A nanobody against Caenorhabditis elegans profilin-1

An arginine projects from a surface loop of profilin-1, an actin-binding protein of Caenorhabditis elegans. Its side chain offers a binder a positive charge, hydrogen-bond donors and a flat face for an aromatic ring. Every structure and every judgment of binding described here comes from computation, and none from experiment.

Target sequence: MSGWNAYIDTMTAAAPSIKRCAIVGAADGSVWARTEADNVFKASEEELKTFVALFNDVTQVPAKGADIEGVHYVVPRTEESLIFGKKENTGFFAVKTKSAVLIAVYEGPNEVAAQVRKAVESMQTYLNNAGY

Starting nanobody: QVQLQESGGGLVQPGGSLRLSCAASGFTFDDYYMYWVRQAPEKGLEWVSTISSSGSYTYYADSVKGRFTVSRDNAKNTLYLQMNSLKPEDAAQYYCAADIYESGYPDYRGQGTQVTVSS

Modelled complex:
Amino acid sequence: MSGWNAYIDTMTAAAPSIKRCAIVGAADGSVWARTEADNVFKASEEELKTFVALFNDVTQVPAKGADIEGVHYVVPRTEESLIFGKKENTGFFAVKTKSAVLIAVYEGPNEVAAQVRKAVESMQTYLNNAGY
Amino acid sequence: QVQLQESGGGLVQPGGSLRLSCAASGFTFDDYYMYWVRQAPEKGLEWVSTISSSGSYTYYADSVKGRFTVSRDNAKNTLYLQMNSLKPEDAAQYYCAADIYESGYPDYRGQGTQVTVSS
């Protein structure tokens, strides 16, 4: 937990509009680190297991959307290792690395969302290069 | 200046077909994902379809999958939506939309074109 918390801190510092985020195991959705205290990332073990399985075939996700923290998001497109979620003025980005899924929940307009995407993709690249 | 102009709406009977077009200018059309969204009276915007910049990937809302087909002609800077087997529930103002900020959700749309489905 302590080592993985540094990556949480890095992402939230890079994009302050991130309200909550987590790093979870790609195989089973187990929580490796998450925002805590005032901004606890709250998703059940069952929800996270279902969520990470979406990366087995991201092309199927847009038809049904996705759920995180009990909130349903429309998913208007995906990329091989990236799922976008949107609901009103809030949304999420989720990216897959070799071993993990990074989830960031934000609030704000589309230019804010673009900043969150860049921060999450930068961490994705870093973890992949480090073998995770 | 980004400009999106929809056309091809109209009145159609249930079960009928329409083809919507969207002429785009003011940006490099073939660099961007394009979207169709719609709005029925007293309802919020509803995402309908997405197409990748090259046209290689298409995505549809569950309510239209199998009935609607999105396509694009990058040489003509034009986006299309072929709507078949239209239902009264499809009646709405249809908007062509682009994701200029590359956030994954469209942030720019045209004035729209009206689709009315009635017997």

Residues are numbered sequentially along each chain, without an antibody numbering scheme. The arginine is target Arg77, initially surrounded by binder Tyr33, Tyr35, Tyr59 and Asp99. Its neighbor Pro76 meets binder Tyr35, Trp47 and Tyr105, while CDR3 reaches a target helix bearing Asn110 and Arg117. Each trial makes substitutions in the parent, the best nanobody so far.

Trial 1 makes Ala61→Lys + Tyr105→Phe + Pro106→Leu. Framework Ala61 has no steady target contact. In CDR3, Tyr105 rests against target Pro76 and Lys86, and the backbones of both Tyr105 and Pro106 hydrogen-bond to target Asn110. Predicted binding is greatly reduced, and the parent stays. The variant cannot be placed reliably on the target, so its contacts offer no explanation.

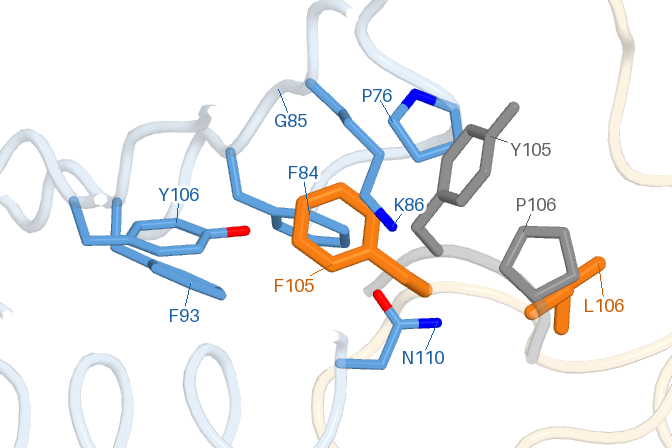
Tyr105→Phe and Pro106→Leu near target Pro76, Lys86 and Asn110, with old side chains gray, new ones orange and target residues blue. Only one of the repeated predictions is pictured each time, with dashes for its possible hydrogen bonds; the discussion ignores those that don't recur across predictions.

Trial 2 makes Tyr33→Trp in CDR1, where the tyrosine lies against target Arg77. The variant scores above the parent and replaces it. Tryptophan keeps that contact, although binder Tyr59 loses its hydrogen bond to the backbone of target Thr78. The broader indole ring probably makes a better partner for the arginine's flat, charged end.

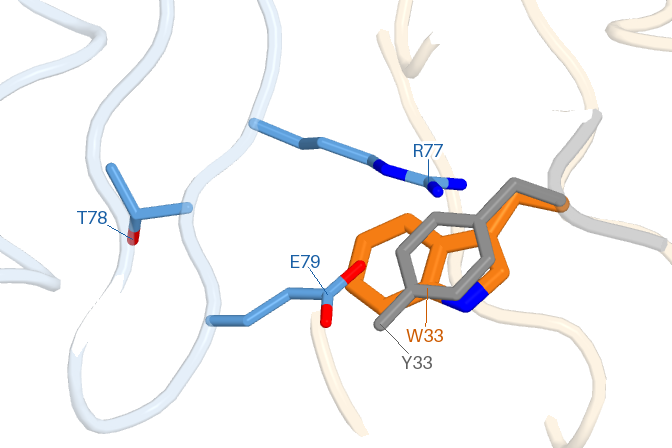
Tyr33→Trp beside target Arg77, Thr78 and Glu79.

Trial 3, Trp33→Glu + Ala61→Lys, replaces the ring on target Arg77 with an acid and puts a charge at the noncontacting framework position. The pair is computed to be strongly unfavorable and is dropped. No dependable binding geometry emerges, leaving the effects of the lost ring and the added lysine entangled.

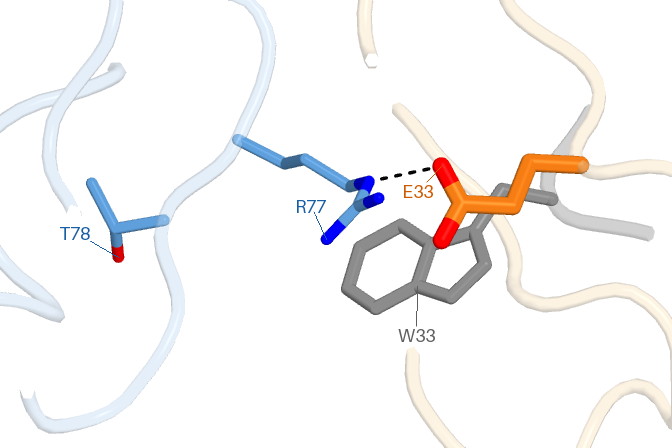
Trp33→Glu with target Arg77 and Thr78.

Trial 4 combines Trp33→Tyr + Ala61→Lys + Pro106→Tyr. Trp33 touches target Arg77, Ala61 has no regular partner, and the Pro106 backbone bonds to target Asn110. This design scores far below the parent, which is kept. Its placement is again uncertain. Tyr33 alone is an unlikely cause, since the starting design forms a defined interface with it.

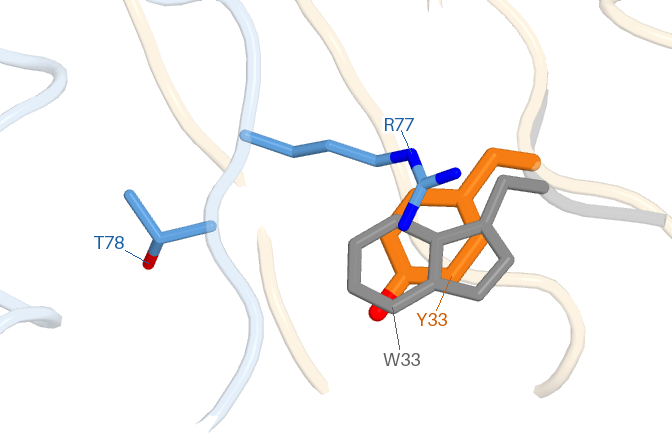
Trp33→Tyr with target Arg77 and Thr78.

Trial 5 makes Trp33→Tyr + Ala61→Lys + Ser103→Phe, now including a CDR3 serine that sits against target Asn110, Ala113 and Ala114. Predicted binding is sharply reduced, and the parent stands. There is no trustworthy complex to inspect. Phenylalanine may be too large for the helix surface, but Lys61 is common to all four poorly placed variants, making it the leading suspect although it is not tested alone.

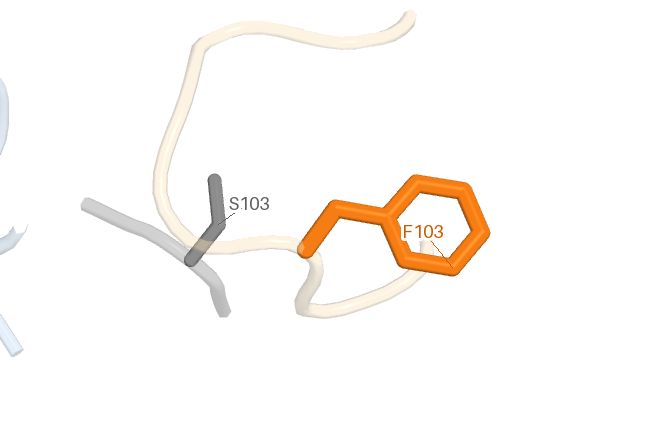
Ser103→Phe, with the old binder laid onto the new pose and no target residue near enough to draw.

Trial 6 changes a stretch of CDR3 with Tyr101→His + Glu102→Asp + Ser103→Ile. In the parent, Tyr101 touches target Glu111, Glu102 makes a backbone hydrogen bond to target Arg117, and Ser103 lies on the helix. Predicted binding is slightly improved, and all three substitutions are carried forward. Asp102 keeps the backbone bond and adds salt bridges to target Arg77 and Arg117, while Ile103 covers the same residues as the serine with a nonpolar side chain. Several costs may offset these gains. Asp102 approaches the like charge of target Glu79, His101 finds no lasting contact, and the hydrogen bonds from binder Tyr35 to Arg77 and binder Pro106 to Asn110 disappear.

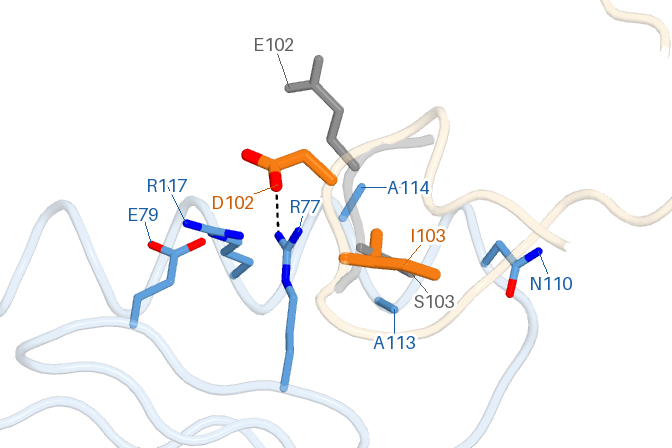
Ser103→Ile and Glu102→Asp among target Arg77, Glu79, Asn110, Ala113, Ala114 and Arg117.

Trial 7 makes Leu11→Met + Trp33→Tyr + Tyr105→Trp. Framework Leu11 is outside the interface, Trp33 covers target Arg77, and Tyr105 meets target Pro76 and Lys86. The result scores far below the parent and is set aside. Trp105 extends its contacts to target Val74, but binder Asp102 loses its salt bridge to Arg77. That loss and the smaller ring at position 33 may both contribute.

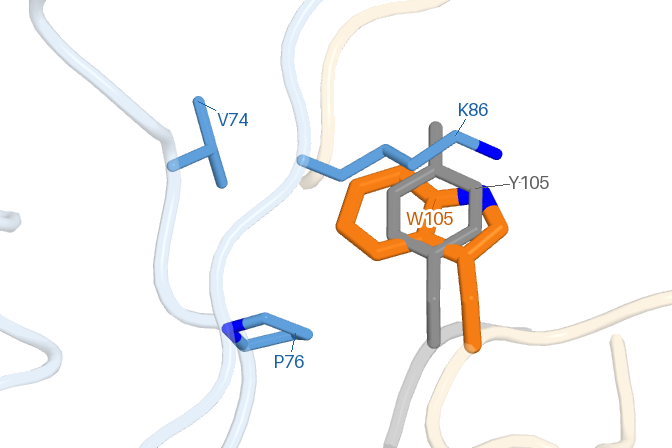
Tyr105→Trp against target Val74, Pro76 and Lys86.

Trial 8 applies only Trp33→Tyr + Tyr105→Trp, changing the same rings on target Arg77 and on Pro76 and Lys86. Predicted binding is again greatly reduced, so the parent remains. Trp105 still reaches target Val74, while binder Asp102 this time loses its backbone bond to target Arg117. The two aromatic substitutions evidently suffice for a large penalty without Met11.

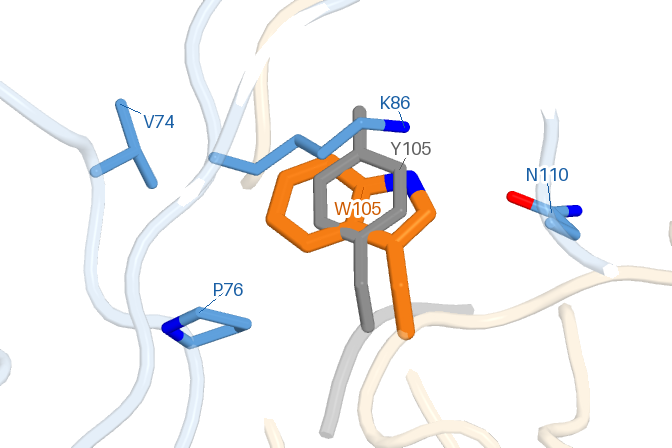
Tyr105→Trp with target Val74, Pro76, Lys86 and Asn110.

Trial 9, Ile103→Ser + Tyr105→Phe, alters the isoleucine on the target helix and the tyrosine on target Pro76 and Lys86. The combination is computed to be highly unfavorable and is not kept. Phe105 gains contacts with target Phe84, Gly85, Phe93 and Ala113, yet Ser103 no longer touches Asn110, and binder Asp102 loses both its Arg77 salt bridge and its backbone bond to Arg117. Wider contact by one ring seems not to compensate for disruption elsewhere in CDR3.

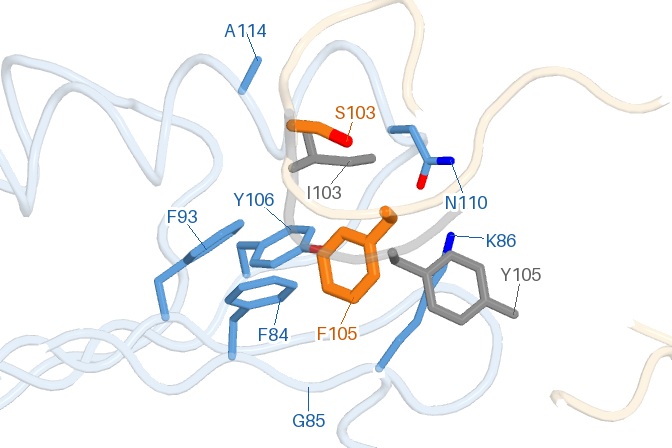
Tyr105→Phe and Ile103→Ser near target Phe84, Gly85, Lys86, Phe93, Asn110 and Ala114.

Trial 10 isolates Tyr105→Trp at the contact with target Pro76 and Lys86. It scores below the parent, which is retained. The indole adds target Val74 and Phe84 with no contact lost elsewhere, so the contacts do not explain the decline. The penalty is milder than in trial 8, further supporting tryptophan over tyrosine at position 33.

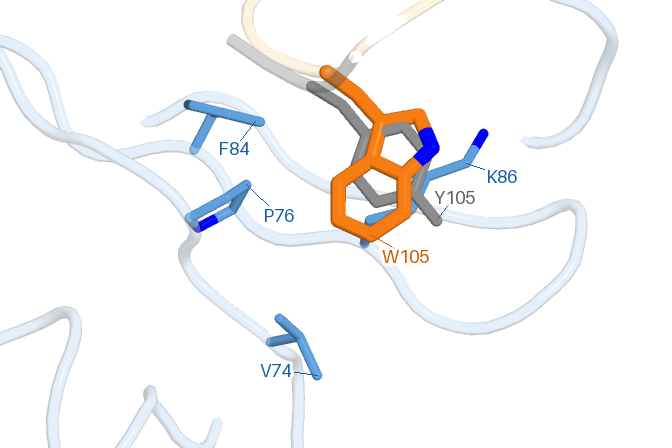
Tyr105→Trp among target Val74, Pro76, Phe84 and Lys86.

Trial 11 makes Ile100→Glu + Ile103→Val + Tyr105→Trp, all in CDR3. Ile100 has no steady partner, Ile103 touches target Asn110, Ala113 and Ala114, and Tyr105 lies on target Pro76 and Lys86. Predicted binding is greatly improved, and this becomes the parent. Val103 keeps the helix contacts and adds target Phe93. Trp105 retains the tyrosine's partners and forms a backbone hydrogen bond to Asn110, which binder His101 now touches too. Binder Tyr35 regains its bond to Arg77.

Since Trp105 alone is unfavorable, its setting matters. The smaller valine may let the loop settle with the larger ring in place, or Glu100, which makes no steady contact, may act through charge or loop shape. The trial does not separate these possibilities.

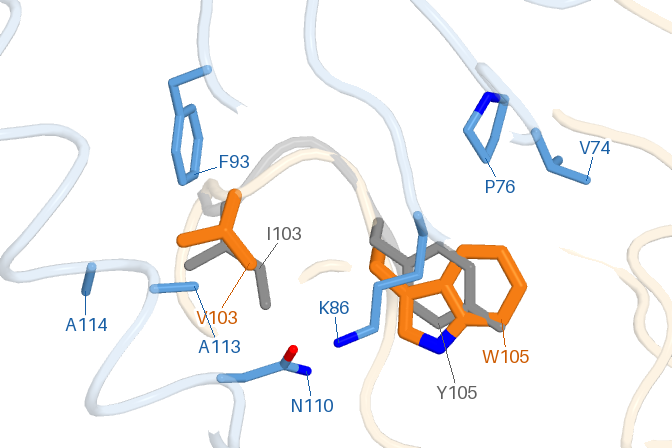
Ile103→Val and Tyr105→Trp with target Pro76, Lys86, Phe93, Asn110, Ala113 and Ala114.

Trial 12 makes Tyr57→Arg at a CDR2 position with no persistent target contact. Predicted binding is essentially unchanged, and the parent keeps its tyrosine. The arginine only grazes target Thr78, probably too lightly to matter.

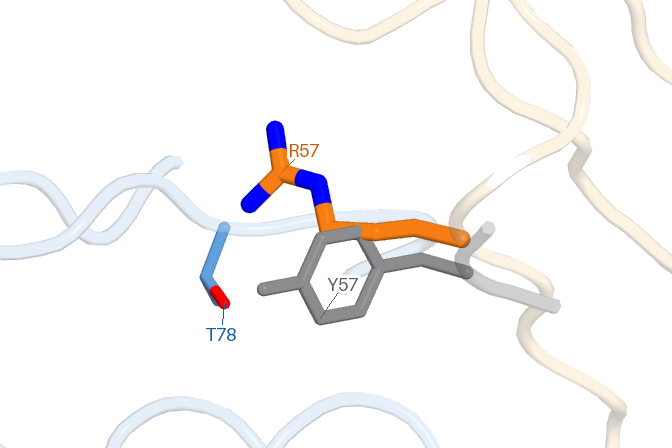
Tyr57→Arg near target Thr78.

Trial 13 combines Gln39→Arg + Leu45→Pro + Asp99→Glu. The first two are framework positions off the interface, while Asp99 in CDR3 forms a salt bridge with target Arg77. The variant scores slightly above the parent and succeeds it. Glu99 preserves the bridge, and the framework positions remain out of contact. Binder Tyr35 and Asp102 lose their polar links to Arg77, but Asp102 also escapes the repulsion of target Glu79. The longer acid may suit the arginine better, though the small gain cannot be assigned to one substitution.

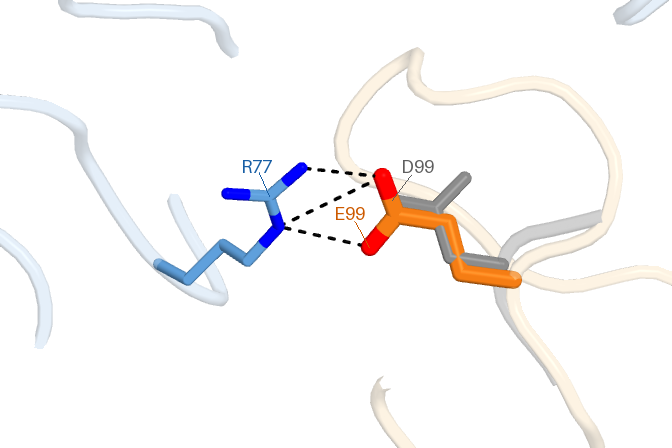
Asp99→Glu beside target Arg77.

Trial 14 tests Leu11→Met alone, at a framework site that does not engage the target. It scores about level with the parent and is not adopted. Methionine likewise finds no partner, as expected for a position away from the interface.

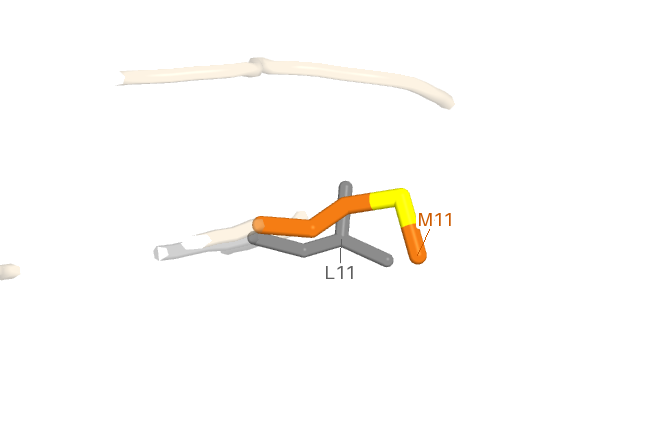
Leu11→Met, with no target residue close enough to draw.

Trial 15 makes Gln5→Val + Arg109→Trp, replacing framework residues that lack steady target contacts. The pair is computed to be roughly neutral, leaving the parent in place. Neither new side chain engages profilin, so their nonpolar surface presumably adds nothing to the interface.

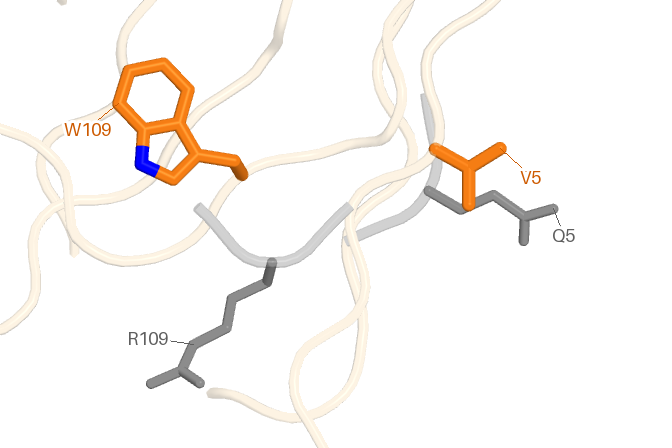
Gln5→Val and Arg109→Trp, with no target residue within drawing range.

The best design overall comes from trial 13. It scores far above the starting nanobody, and its interface is predicted with confidence. Relative to the start, it carries Tyr33→Trp + Gln39→Arg + Leu45→Pro + Asp99→Glu + Ile100→Glu + Tyr101→His + Glu102→Asp + Ser103→Val + Tyr105→Trp.

Final sequence: QVQLQESGGGLVQPGGSLRLSCAASGFTFDDYWMYWVRRAPEKGPEWVSTISSSGSYTYYADSVKGRFTVSRDNAKNTLYLQMNSLKPEDAAQYYCAAEEHDVGWPDYRGQGTQVTVSS

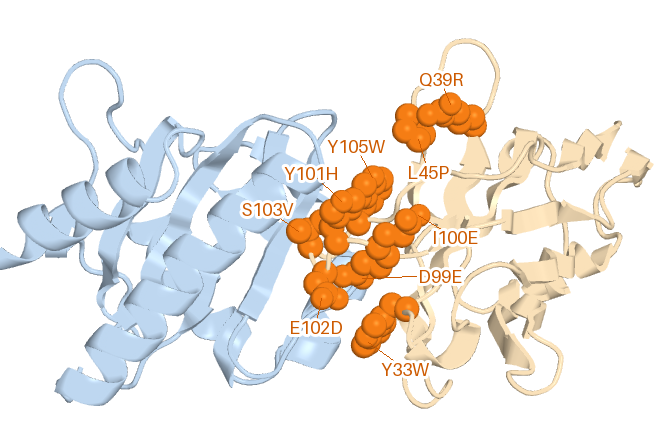
The whole final complex, with the target pale blue, the binder pale orange and side chains that differ from the start as orange spheres.

The predictions favor a binder that meets target Arg77 with a broad aromatic ring at position 33, preferably tryptophan, and an acid at position 99. Next to these, binder Tyr35, Trp47 and Tyr59 cover the patch formed by target Pro62, Val74 and Pro76, and binder Thr50 hydrogen-bonds to the Pro76 backbone. These four residues are never varied, so their tolerance for change is unknown.

On the target helix, the favored design puts a compact nonpolar side chain at binder position 103, against Ala113, Ala114 and nearby Phe93. Hydrogen bonds run from the binder's Asp102 backbone to Arg117, and from its Pro106 backbone and Asp107 to Asn110. Position 105 supplies an aromatic ring for target Pro76 and Lys86, with tryptophan favored only in the company of Val103 and Glu100.

The predictions argue against shrinking the ring at position 33, enlarging position 105 in isolation and, less certainly, placing lysine at position 61. Substitutions confined to noncontacting positions 5, 11, 57 and 109 make little difference. Extra contacts by a single side chain are a poor guide here, and the computed preference is for CDR3 residues that fit the target together.